# Side-chain swaps in a nanobody against a Mucorales L-dopachrome isomerase

The surface that the nanobody covered on L-dopachrome isomerase from Mucorales was made mostly of loops, together with the amino terminus and a helical stretch near the carboxyl terminus. It offered a mixture of aromatic, aliphatic and polar side chains.

Target sequence: MPILEVTSQKSPKDLKTFAKRLSTVFAEQIGKPEAYCLVTFTKVDELLFAGSNEDGYLIRVGSIGHIEEERNINLTKAITAEIKAELGIENNRGYVLFTDYPAANIGFQGTVFSTILK

Starting nanobody sequence: EVQLVESGGGLVQPGGSLTLSCAASGFTGRILYMAWYRQAPGKKRELVAGIFDTGSTDYMDSVKGRFTISRDNAKNSVYLQMNSLRAEDTAVYYCATVIAADGDYYWVWGQGTLVTVSS

Structure prediction before any mutation:
Amino acid sequence: MPILEVTSQKSPKDLKTFAKRLSTVFAEQIGKPEAYCLVTFTKVDELLFAGSNEDGYLIRVGSIGHIEEERNINLTKAITAEIKAELGIENNRGYVLFTDYPAANIGFQGTVFSTILK
Amino acid sequence: EVQLVESGGGLVQPGGSLTLSCAASGFTGRILYMAWYRQAPGKKRELVAGIFDTGSTDYMDSVKGRFTISRDNAKNSVYLQMNSLRAEDTAVYYCATVIAADGDYYWVWGQGTLVTVSS
């Protein structure tokens, strides 16, 4: 279960193509099968960073494991590069948040991952 | 060392059929997901069909109704029945599995089997 949530006030021209691109890059960088990756994009009406409403982003990364400093640095670089390429937003206009979830705290297929991974 | 042994590729005429097979061995733990991916020359690798250990399946749109994925859990094997083959189905087909072990899960990939659809 890796999850990537991207929020910005700026929308990509082709959201489906962009989301597929993000999913491919994310699965590669998080080092988990894409079959278990979930990617979302949310457009917001207003986002302020440093008191400015210039274009920005908020990115959340969650996973059962594979959350540690070296990988987080690589994820930050890769995902914000995709954001810059698609939306033109520089990598100093938002945050990337990382959360390592216990397997018991993630539900899938009517159960939790602690049962699935047994 | 996990091994995926693919078979069933070959040359077939348009409208023909092939069955791809893949058997997994040499692993500890459980197989959560088995899938076929394909890659044509100069193109990105793409999911063709996948099947979870629960029996739930997923198919790319262009193969729905023509291809059927199935698995035999006793043999740790996955099959792709390909019917009504078209020239655009020509690619190297890769077996891929997601294995759960030691509290984690990861891909294991086969070496690929070539499918050529040509007159």
């Amino acid at each position: 279960m890796p999850i990537l949530e991207v929020t910005s006030q700026k929308s990509p021209k082709d959201l489906k193509t962009f989301a597929k691109r993000l999913s491919t890059v994310f699965a590669e960088q998080i080092g988990k099968p894409e079959a278990y990756c979930l990617v979302t994009f949310t457009k917001v009406d207003e986002l302020l960073f440093a008191g400015s409403n210039e274009d920005g982003y908020l990115i959340r990364v969650g996973s059962i494991g594979h959350i540690e400093e070296e990988r987080n640095i690589n994820l930050t670089k890769a995902i914000t590069a995709e954001i810059k390429a698609e939306l033109g937003i520089e990598n100093n206009r938002g945050y990337v948040l990382f959360t390592d979830y216990p397997a018991a705290n993630i539900g899938f297929q009517g159960t939790v991952f602690s049962t699935i991974l047994k | 060392e996990v091994q995926l042994v693919e078979s069933g590729g070959g040359l077939v005429q348009p409208g023909g059929s092939l069955t791809l097979s893949c058997a997994a061995s040499g692993f500890t733990g459980r197989i959560l997901y088995m899938a076929w991916y394909r890659q044509a020359p100069g193109k990105k690798r793409e999911l063709v069909a996948g099947i979870f250990d629960t029996g739930s399946t997923d198919y790319m749109d262009s193969v729905k109704g023509r291809f059927t994925i199935s698995r035999d859990n006793a043999k740790n094997s996955v099959y792709l029945q390909m019917n009504s083959l078209r020239a655009e189905d020509t690619a190297v087909y890769y077996c891929a599995t997601v294995i759960a072990a030691d509290g984690d899960y990861y891909w294991v990939w086969g070496q690929g089997t070539l499918v050529t659809v040509s007159s």

Residues were numbered sequentially along each chain, without an antibody numbering scheme. On the target, Met1, Lys32, Pro33, Ala35, Tyr36, His66, Phe108, Gln109 and Lys118 lay in loops, while Ile116 and Leu117 were helical. Each step made one swap in the incumbent, the best design up to that point, and was ranked against it. All structures and binding effects were model predictions, and experiments might show otherwise.

## Alanine 100 to valine

Swapping alanine 100 to valine in CDR3 of the starting design seemed favorable to predicted binding, and the variant became the incumbent. Both residues rested against target Leu117, while the binder's Tyr105 lost its packing with target Lys32. Valine's extra methyl groups probably fitted the nonpolar leucine more closely.

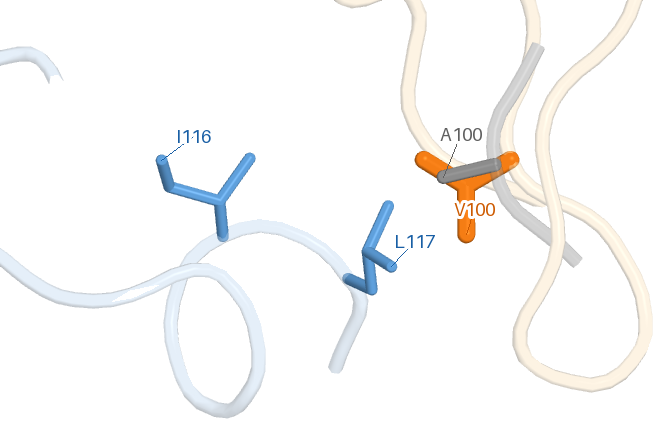
Alanine 100 to valine beside target Ile116 and Leu117, with the old side chain in gray, the new one in orange and target residues in blue. In every panel, a dashed line is a polar contact in that particular model; a bond that most other predictions lack is treated as absent in the text.

## Tyrosine 106 to leucine

After the swap of tyrosine 106 to leucine, the binder was predicted to hold the target more loosely than the incumbent did. This CDR3 tyrosine had only grazed target Pro33, and leucine made no lasting contact. So faint a contact hardly explained the loss, and the ring may instead have helped to shape the binder's loop.

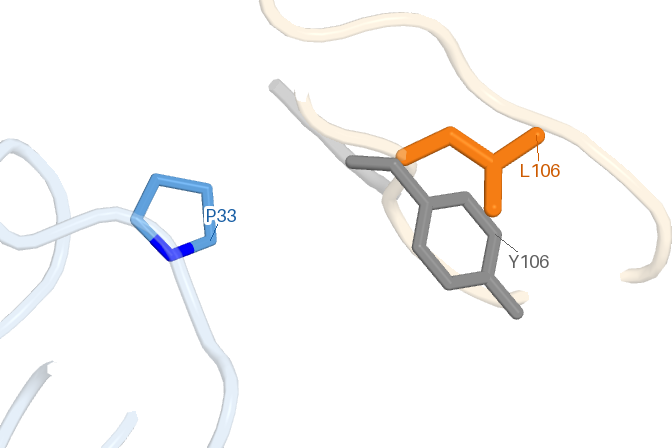
Tyrosine 106 to leucine, shown with target Pro33.

## Aspartate 104 to glycine

Computed affinity after the swap of aspartate 104 to glycine stood far below that of the incumbent. From CDR3, the aspartate had formed a salt bridge with target Lys32 and a hydrogen bond with His66, whereas the variant could not be placed reliably. Removing the carboxylate probably cost a polar anchor, and glycine may also have loosened the loop.

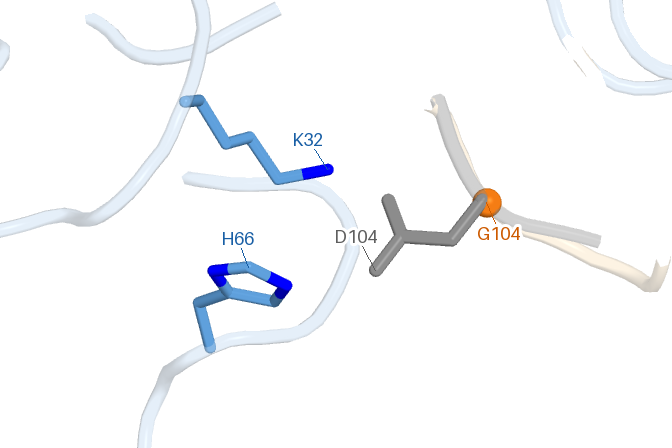
Aspartate 104 to glycine near target Lys32 and His66, with the variant laid onto the earlier design's pose.

## Phenylalanine 52 to glutamine

When the swap of phenylalanine 52 to glutamine was introduced, modelled binding declined sharply. The CDR2 ring had lain against target Tyr36 and Phe108, and without it no trustworthy arrangement of the complex emerged. A flexible, polar amide was presumably a poor partner for these aromatic residues.

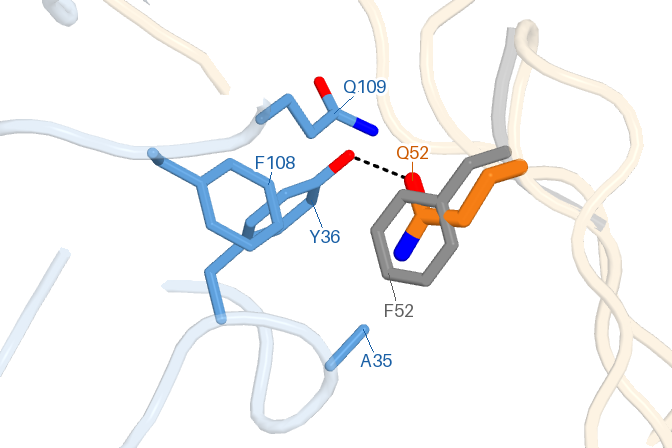
Phenylalanine 52 to glutamine, with target Ala35, Tyr36, Phe108 and Gln109.

## Arginine 30 to leucine

Changing arginine 30 to leucine in CDR1 appeared unfavorable to predicted binding. Arginine had hydrogen-bonded to the backbone of target Ile116, while leucine merely brushed Ile116 and Lys118. Backbone carbonyls near the end of a helix are often free to accept hydrogen bonds, which may explain why a long donor suited this site.

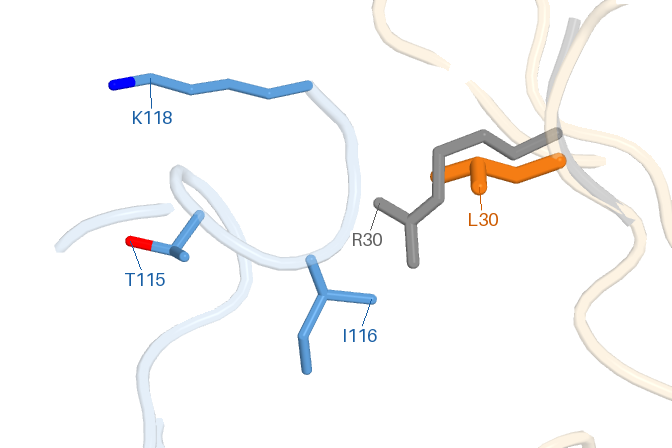
Arginine 30 to leucine beside target Thr115, Ile116 and Lys118.

## Tyrosine 105 to leucine

After the swap of tyrosine 105 to leucine in CDR3, the modelled binder held on about as tightly as the incumbent, which was retained. Leucine kept the packing against target Pro33, Tyr36 and Leu117, lost that against Phe113, and replaced a hydrogen bond to the Met1 backbone with packing on the same residue. The gains and losses apparently balanced.

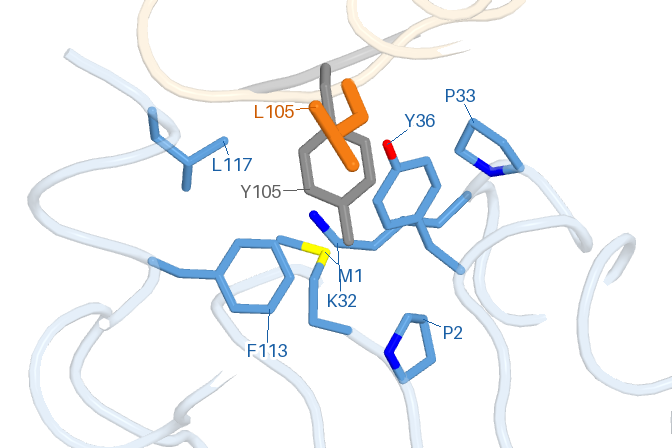
Tyrosine 105 to leucine among target residues including Met1, Pro33, Tyr36, Phe113 and Leu117.

## Phenylalanine 52 to leucine

Predicted affinity after changing phenylalanine 52 to leucine fell far below the incumbent's. In place of the CDR2 contacts with target Tyr36 and Phe108, there was no dependable binding geometry. Since leucine fared badly as glutamine had, hydrophobicity alone seemed insufficient, and the ring's size and flat face probably mattered.

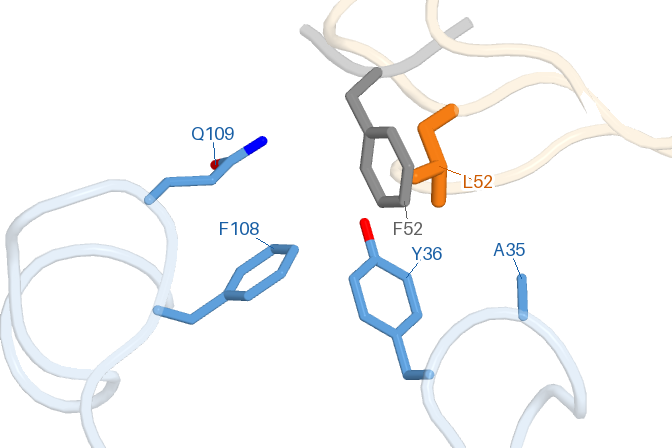
Phenylalanine 52 to leucine, with target Ala35, Tyr36, Phe108 and Gln109.

## Tyrosine 33 to methionine

When the incumbent received the swap of tyrosine 33 to methionine, computed binding declined. Either CDR1 residue sat against target Ala35, and the binder's Thr54 even gained a hydrogen bond to target Gln109. The contacts did not account for the decline, although a rigid ring may have covered the small alanine better than a flexible chain.

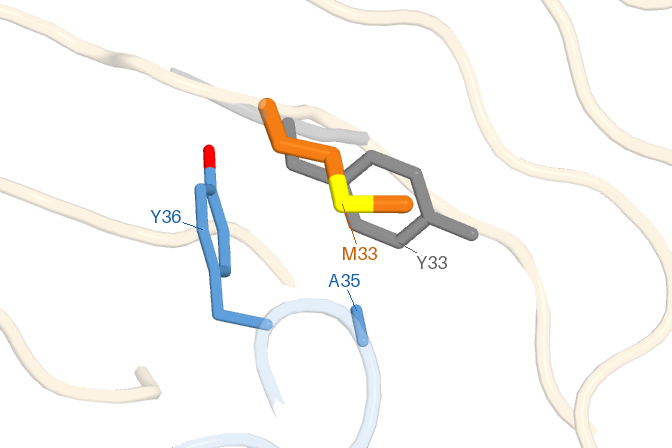
Tyrosine 33 to methionine beside target Ala35 and Tyr36.

## Tryptophan 107 to aspartate

Swapping tryptophan 107 to aspartate seemed to favor predicted binding, and it was carried forward alongside Val100. The CDR3 tryptophan had covered target Pro33 and Ala35, whereas aspartate touched only Pro33. Reduced packing did not explain the gain. A negative charge may have suited the region around target Lys32, though no salt bridge from this position appeared.

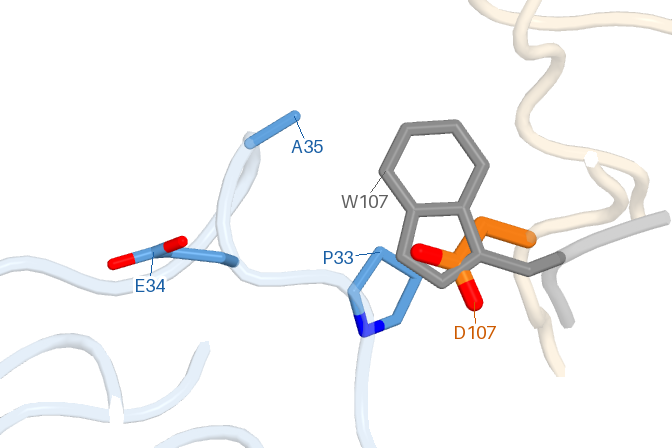
Tryptophan 107 to aspartate, with target Pro33, Glu34 and Ala35.

## Tyrosine 106 to phenylalanine

After the change of tyrosine 106 to phenylalanine, the binder was expected to grip about as tightly as the incumbent, so tyrosine stayed. Both rings made only glancing contact with target Pro33. Taken with the earlier leucine variant, this suggested that the ring was useful to CDR3 and its hydroxyl dispensable.

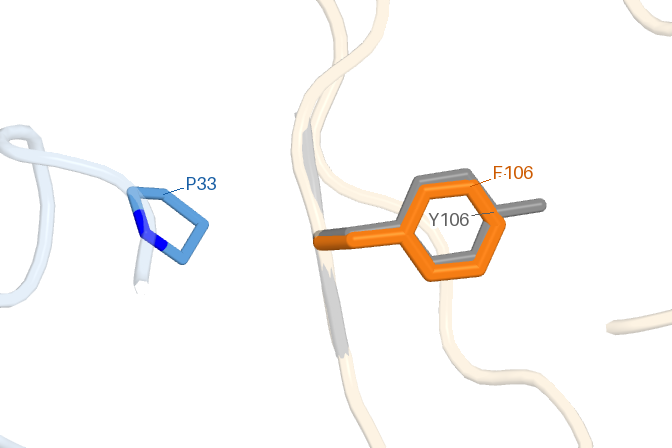
Tyrosine 106 to phenylalanine near target Pro33.

## Aspartate 53 to arginine

Modelled affinity after the swap of aspartate 53 to arginine stood below that of the incumbent. The CDR2 aspartate had just reached target Gln109, and arginine found no stable partner on the target. The contacts said little, but a larger residue of opposite charge might have disturbed the loop carrying the binder's Phe52.

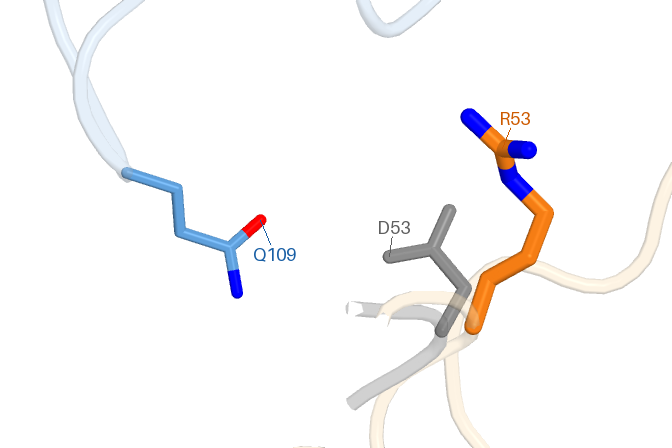
Aspartate 53 to arginine, shown with target Gln109.

## Valine 100 to tryptophan

When the swap of valine 100 to tryptophan was made in CDR3, predicted binding weakened. Tryptophan still lay against target Leu117 and added a hydrogen bond to its backbone, while binder Thr54 gained one to target Gln109. However, binder Leu32 moved from target Ile116 to Leu117, and binder Tyr105 exchanged packing on Leu117 for packing on Met1. The bulky indole probably crowded a site that valine filled comfortably.

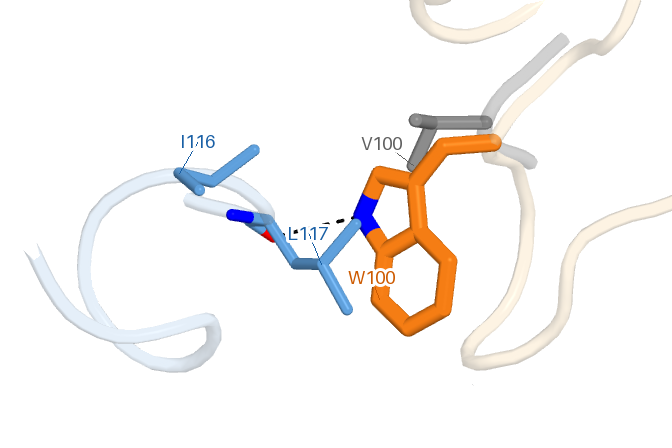
Valine 100 to tryptophan beside target Ile116 and Leu117.

## Tyrosine 105 to phenylalanine

Changing tyrosine 105 to phenylalanine appeared inconsequential for computed binding, and the incumbent remained. The ring kept its contacts with target Lys32, Pro33, Tyr36 and Leu117, and leaned on Met1 instead of hydrogen-bonding to its backbone. That bond therefore seemed to bring little net benefit.

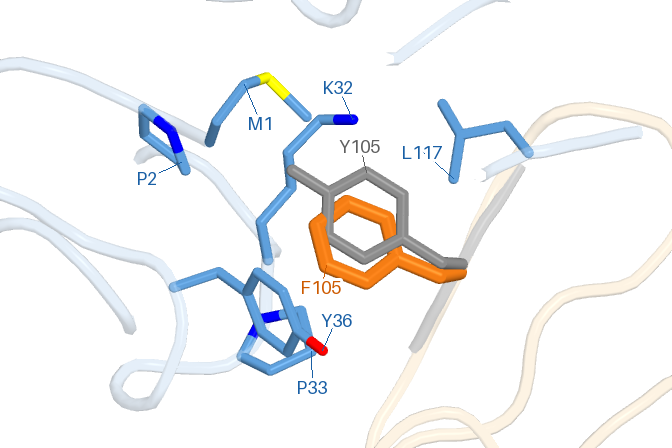
Tyrosine 105 to phenylalanine among target Met1, Pro2, Lys32, Pro33, Tyr36 and Leu117.

## Tyrosine 105 to tryptophan

After the swap of tyrosine 105 to tryptophan, the binder's predicted hold was looser than the incumbent's. Tryptophan packed against target Met1, Lys32, Pro33, Phe113 and Leu117, but gave up Tyr36 and the hydrogen bond to Met1. The binder's adjacent Asp104 also lost its hydrogen bond to target His66, suggesting that the larger ring did not fit without disturbing its neighbor.

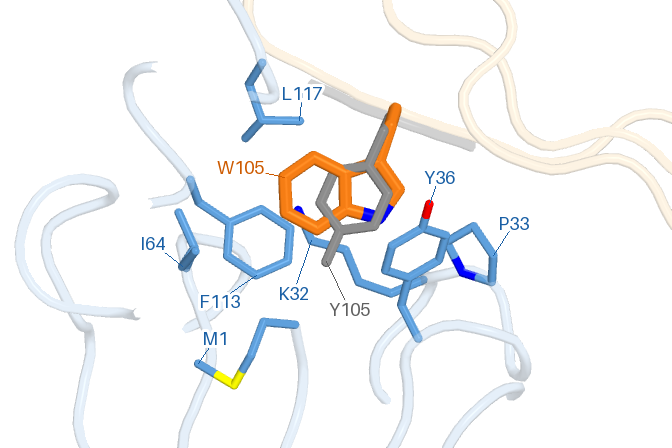
Tyrosine 105 to tryptophan among target residues including Met1, Lys32, Pro33, Tyr36, Phe113 and Leu117.

## Leucine 32 to valine

Expected affinity after changing leucine 32 to valine in the binder lay below that of the incumbent. This CDR1 leucine had spanned target Tyr36 and Ile116, whereas valine scarcely reached Tyr36. The hydrogen bond from binder Asp104 to target His66 also disappeared. Valine was probably too short to bridge the target's loop and helix.

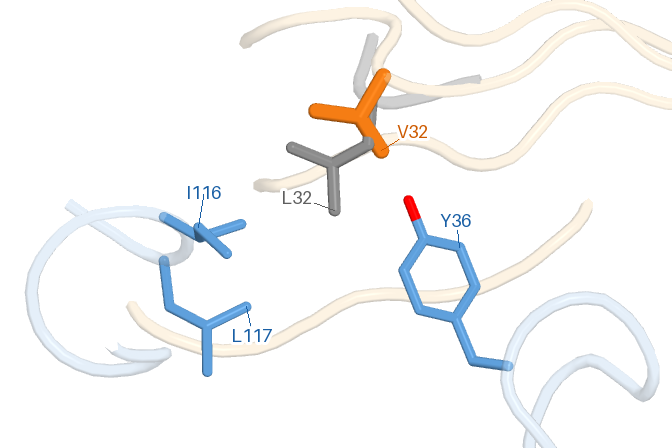
Leucine 32 to valine, with target Tyr36, Ile116 and Leu117.

## Tyrosine 33 to methionine, with Asp107 present

When the swap of tyrosine 33 to methionine was introduced into the incumbent bearing Asp107, modelled binding again declined. This time both side chains contacted target Ala35 and Tyr36, so the contacts once more offered no explanation. The same result in two backgrounds supported a preference for tyrosine, perhaps for its rigidity.

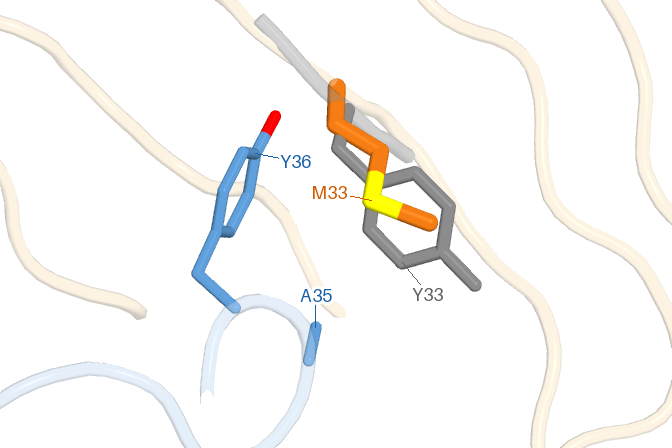
Tyrosine 33 to methionine, shown with target Ala35 and Tyr36.

## Aspartate 107 to lysine

Swapping aspartate 107 to lysine seemed strongly unfavorable to predicted binding. Aspartate had rested against target Pro33, while the lysine variant had no credible placement on the target. Repulsion from target Lys32 would fit the order of negative aspartate, neutral tryptophan and positive lysine, although the nearby acidic Glu34 of the target made that inference uncertain.

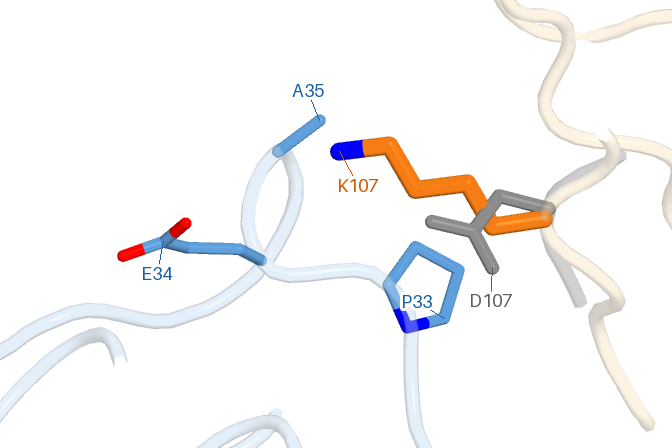
Aspartate 107 to lysine near target Pro33, Glu34 and Ala35, with the variant laid onto the earlier design's pose.

## Valine 98 to aspartate

After the swap of valine 98 to aspartate in CDR3, the binder was computed to hold on more loosely than the incumbent. Valine had nestled against target Pro33 and Tyr36. Aspartate instead hydrogen-bonded to Tyr36 and touched Leu117, and the whole binder shifted.

Binder Arg30 lost its hydrogen bonds to the backbone of target Ile116 and Lys118, binder Phe52 traded target Phe108 for Ala35, and binder Tyr33 and Leu47 met target Pro33. Burying a charge against a nonpolar patch is costly, which probably drove the rearrangement.

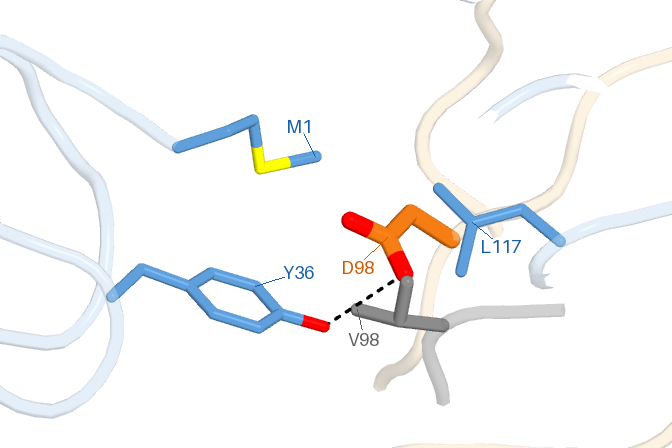
Valine 98 to aspartate near target Met1, Tyr36 and Leu117, with the old binder laid onto the new pose.

## Tyrosine 105 to leucine, with Asp107 present

Predicted affinity after the swap of tyrosine 105 to leucine now stood above that of the incumbent, and the swap was kept. Leucine packed against target Met1, Pro33, Tyr36 and Leu117, giving up tyrosine's contact with Lys32 and its hydrogen bond to the Met1 backbone. Leucine had made the same contacts when the swap was neutral, so they did not explain the difference. The backgrounds differed only at binder position 107, where aspartate may have let CDR3 settle better around the smaller residue.

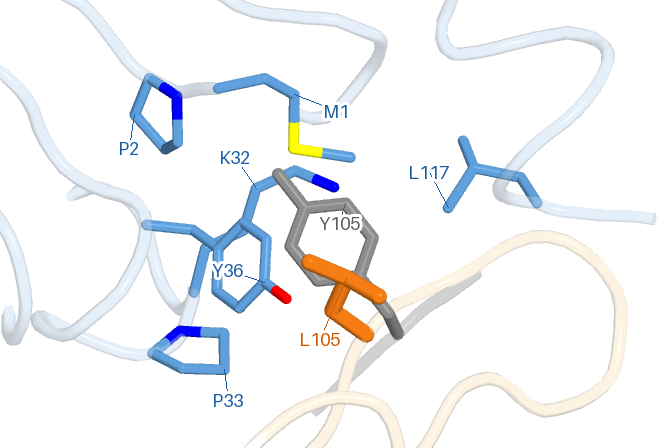
Tyrosine 105 to leucine among target Met1, Pro2, Lys32, Pro33, Tyr36 and Leu117.

## The final design and the target's preferences

The best design of the series combined alanine 100 to valine, tyrosine 105 to leucine and tryptophan 107 to aspartate, all in CDR3. Its predicted binding ranked far above that of the start, and its interface was modelled with moderate confidence.

Final nanobody sequence: EVQLVESGGGLVQPGGSLTLSCAASGFTGRILYMAWYRQAPGKKRELVAGIFDTGSTDYMDSVKGRFTISRDNAKNSVYLQMNSLRAEDTAVYYCATVIVADGDLYDVWGQGTLVTVSS

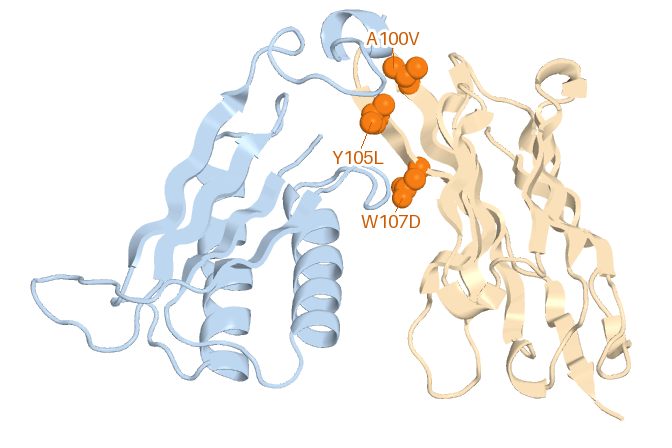
The final complex, with the target in pale blue, the binder in pale orange and the side chains that differ from the start as orange spheres.

The predictions favored a binder that covered target Pro33, Tyr36 and Leu117 with moderately sized nonpolar side chains: leucine at positions 32 and 105, and valine at 98 and 100. They strongly favored phenylalanine at 52, against target Tyr36 and Phe108, and aspartate at 104, paired with target Lys32 and His66. Arginine was preferred at 30, where it reached the backbone of target Ile116 and Lys118. For less evident reasons, they also favored tyrosine at 33, an aromatic ring at 106, and aspartate at 53 and 107.

The changes most to be avoided, by these predictions, were removing the binder's ring at 52, removing its carboxylate at 104 and placing lysine at 107. Lesser penalties followed tryptophan at 100 or 105, a shorter side chain at 32 and a negative charge at 98. Across the nonpolar center of the site, a close fit appeared to matter more than added bulk or an extra hydrogen bond.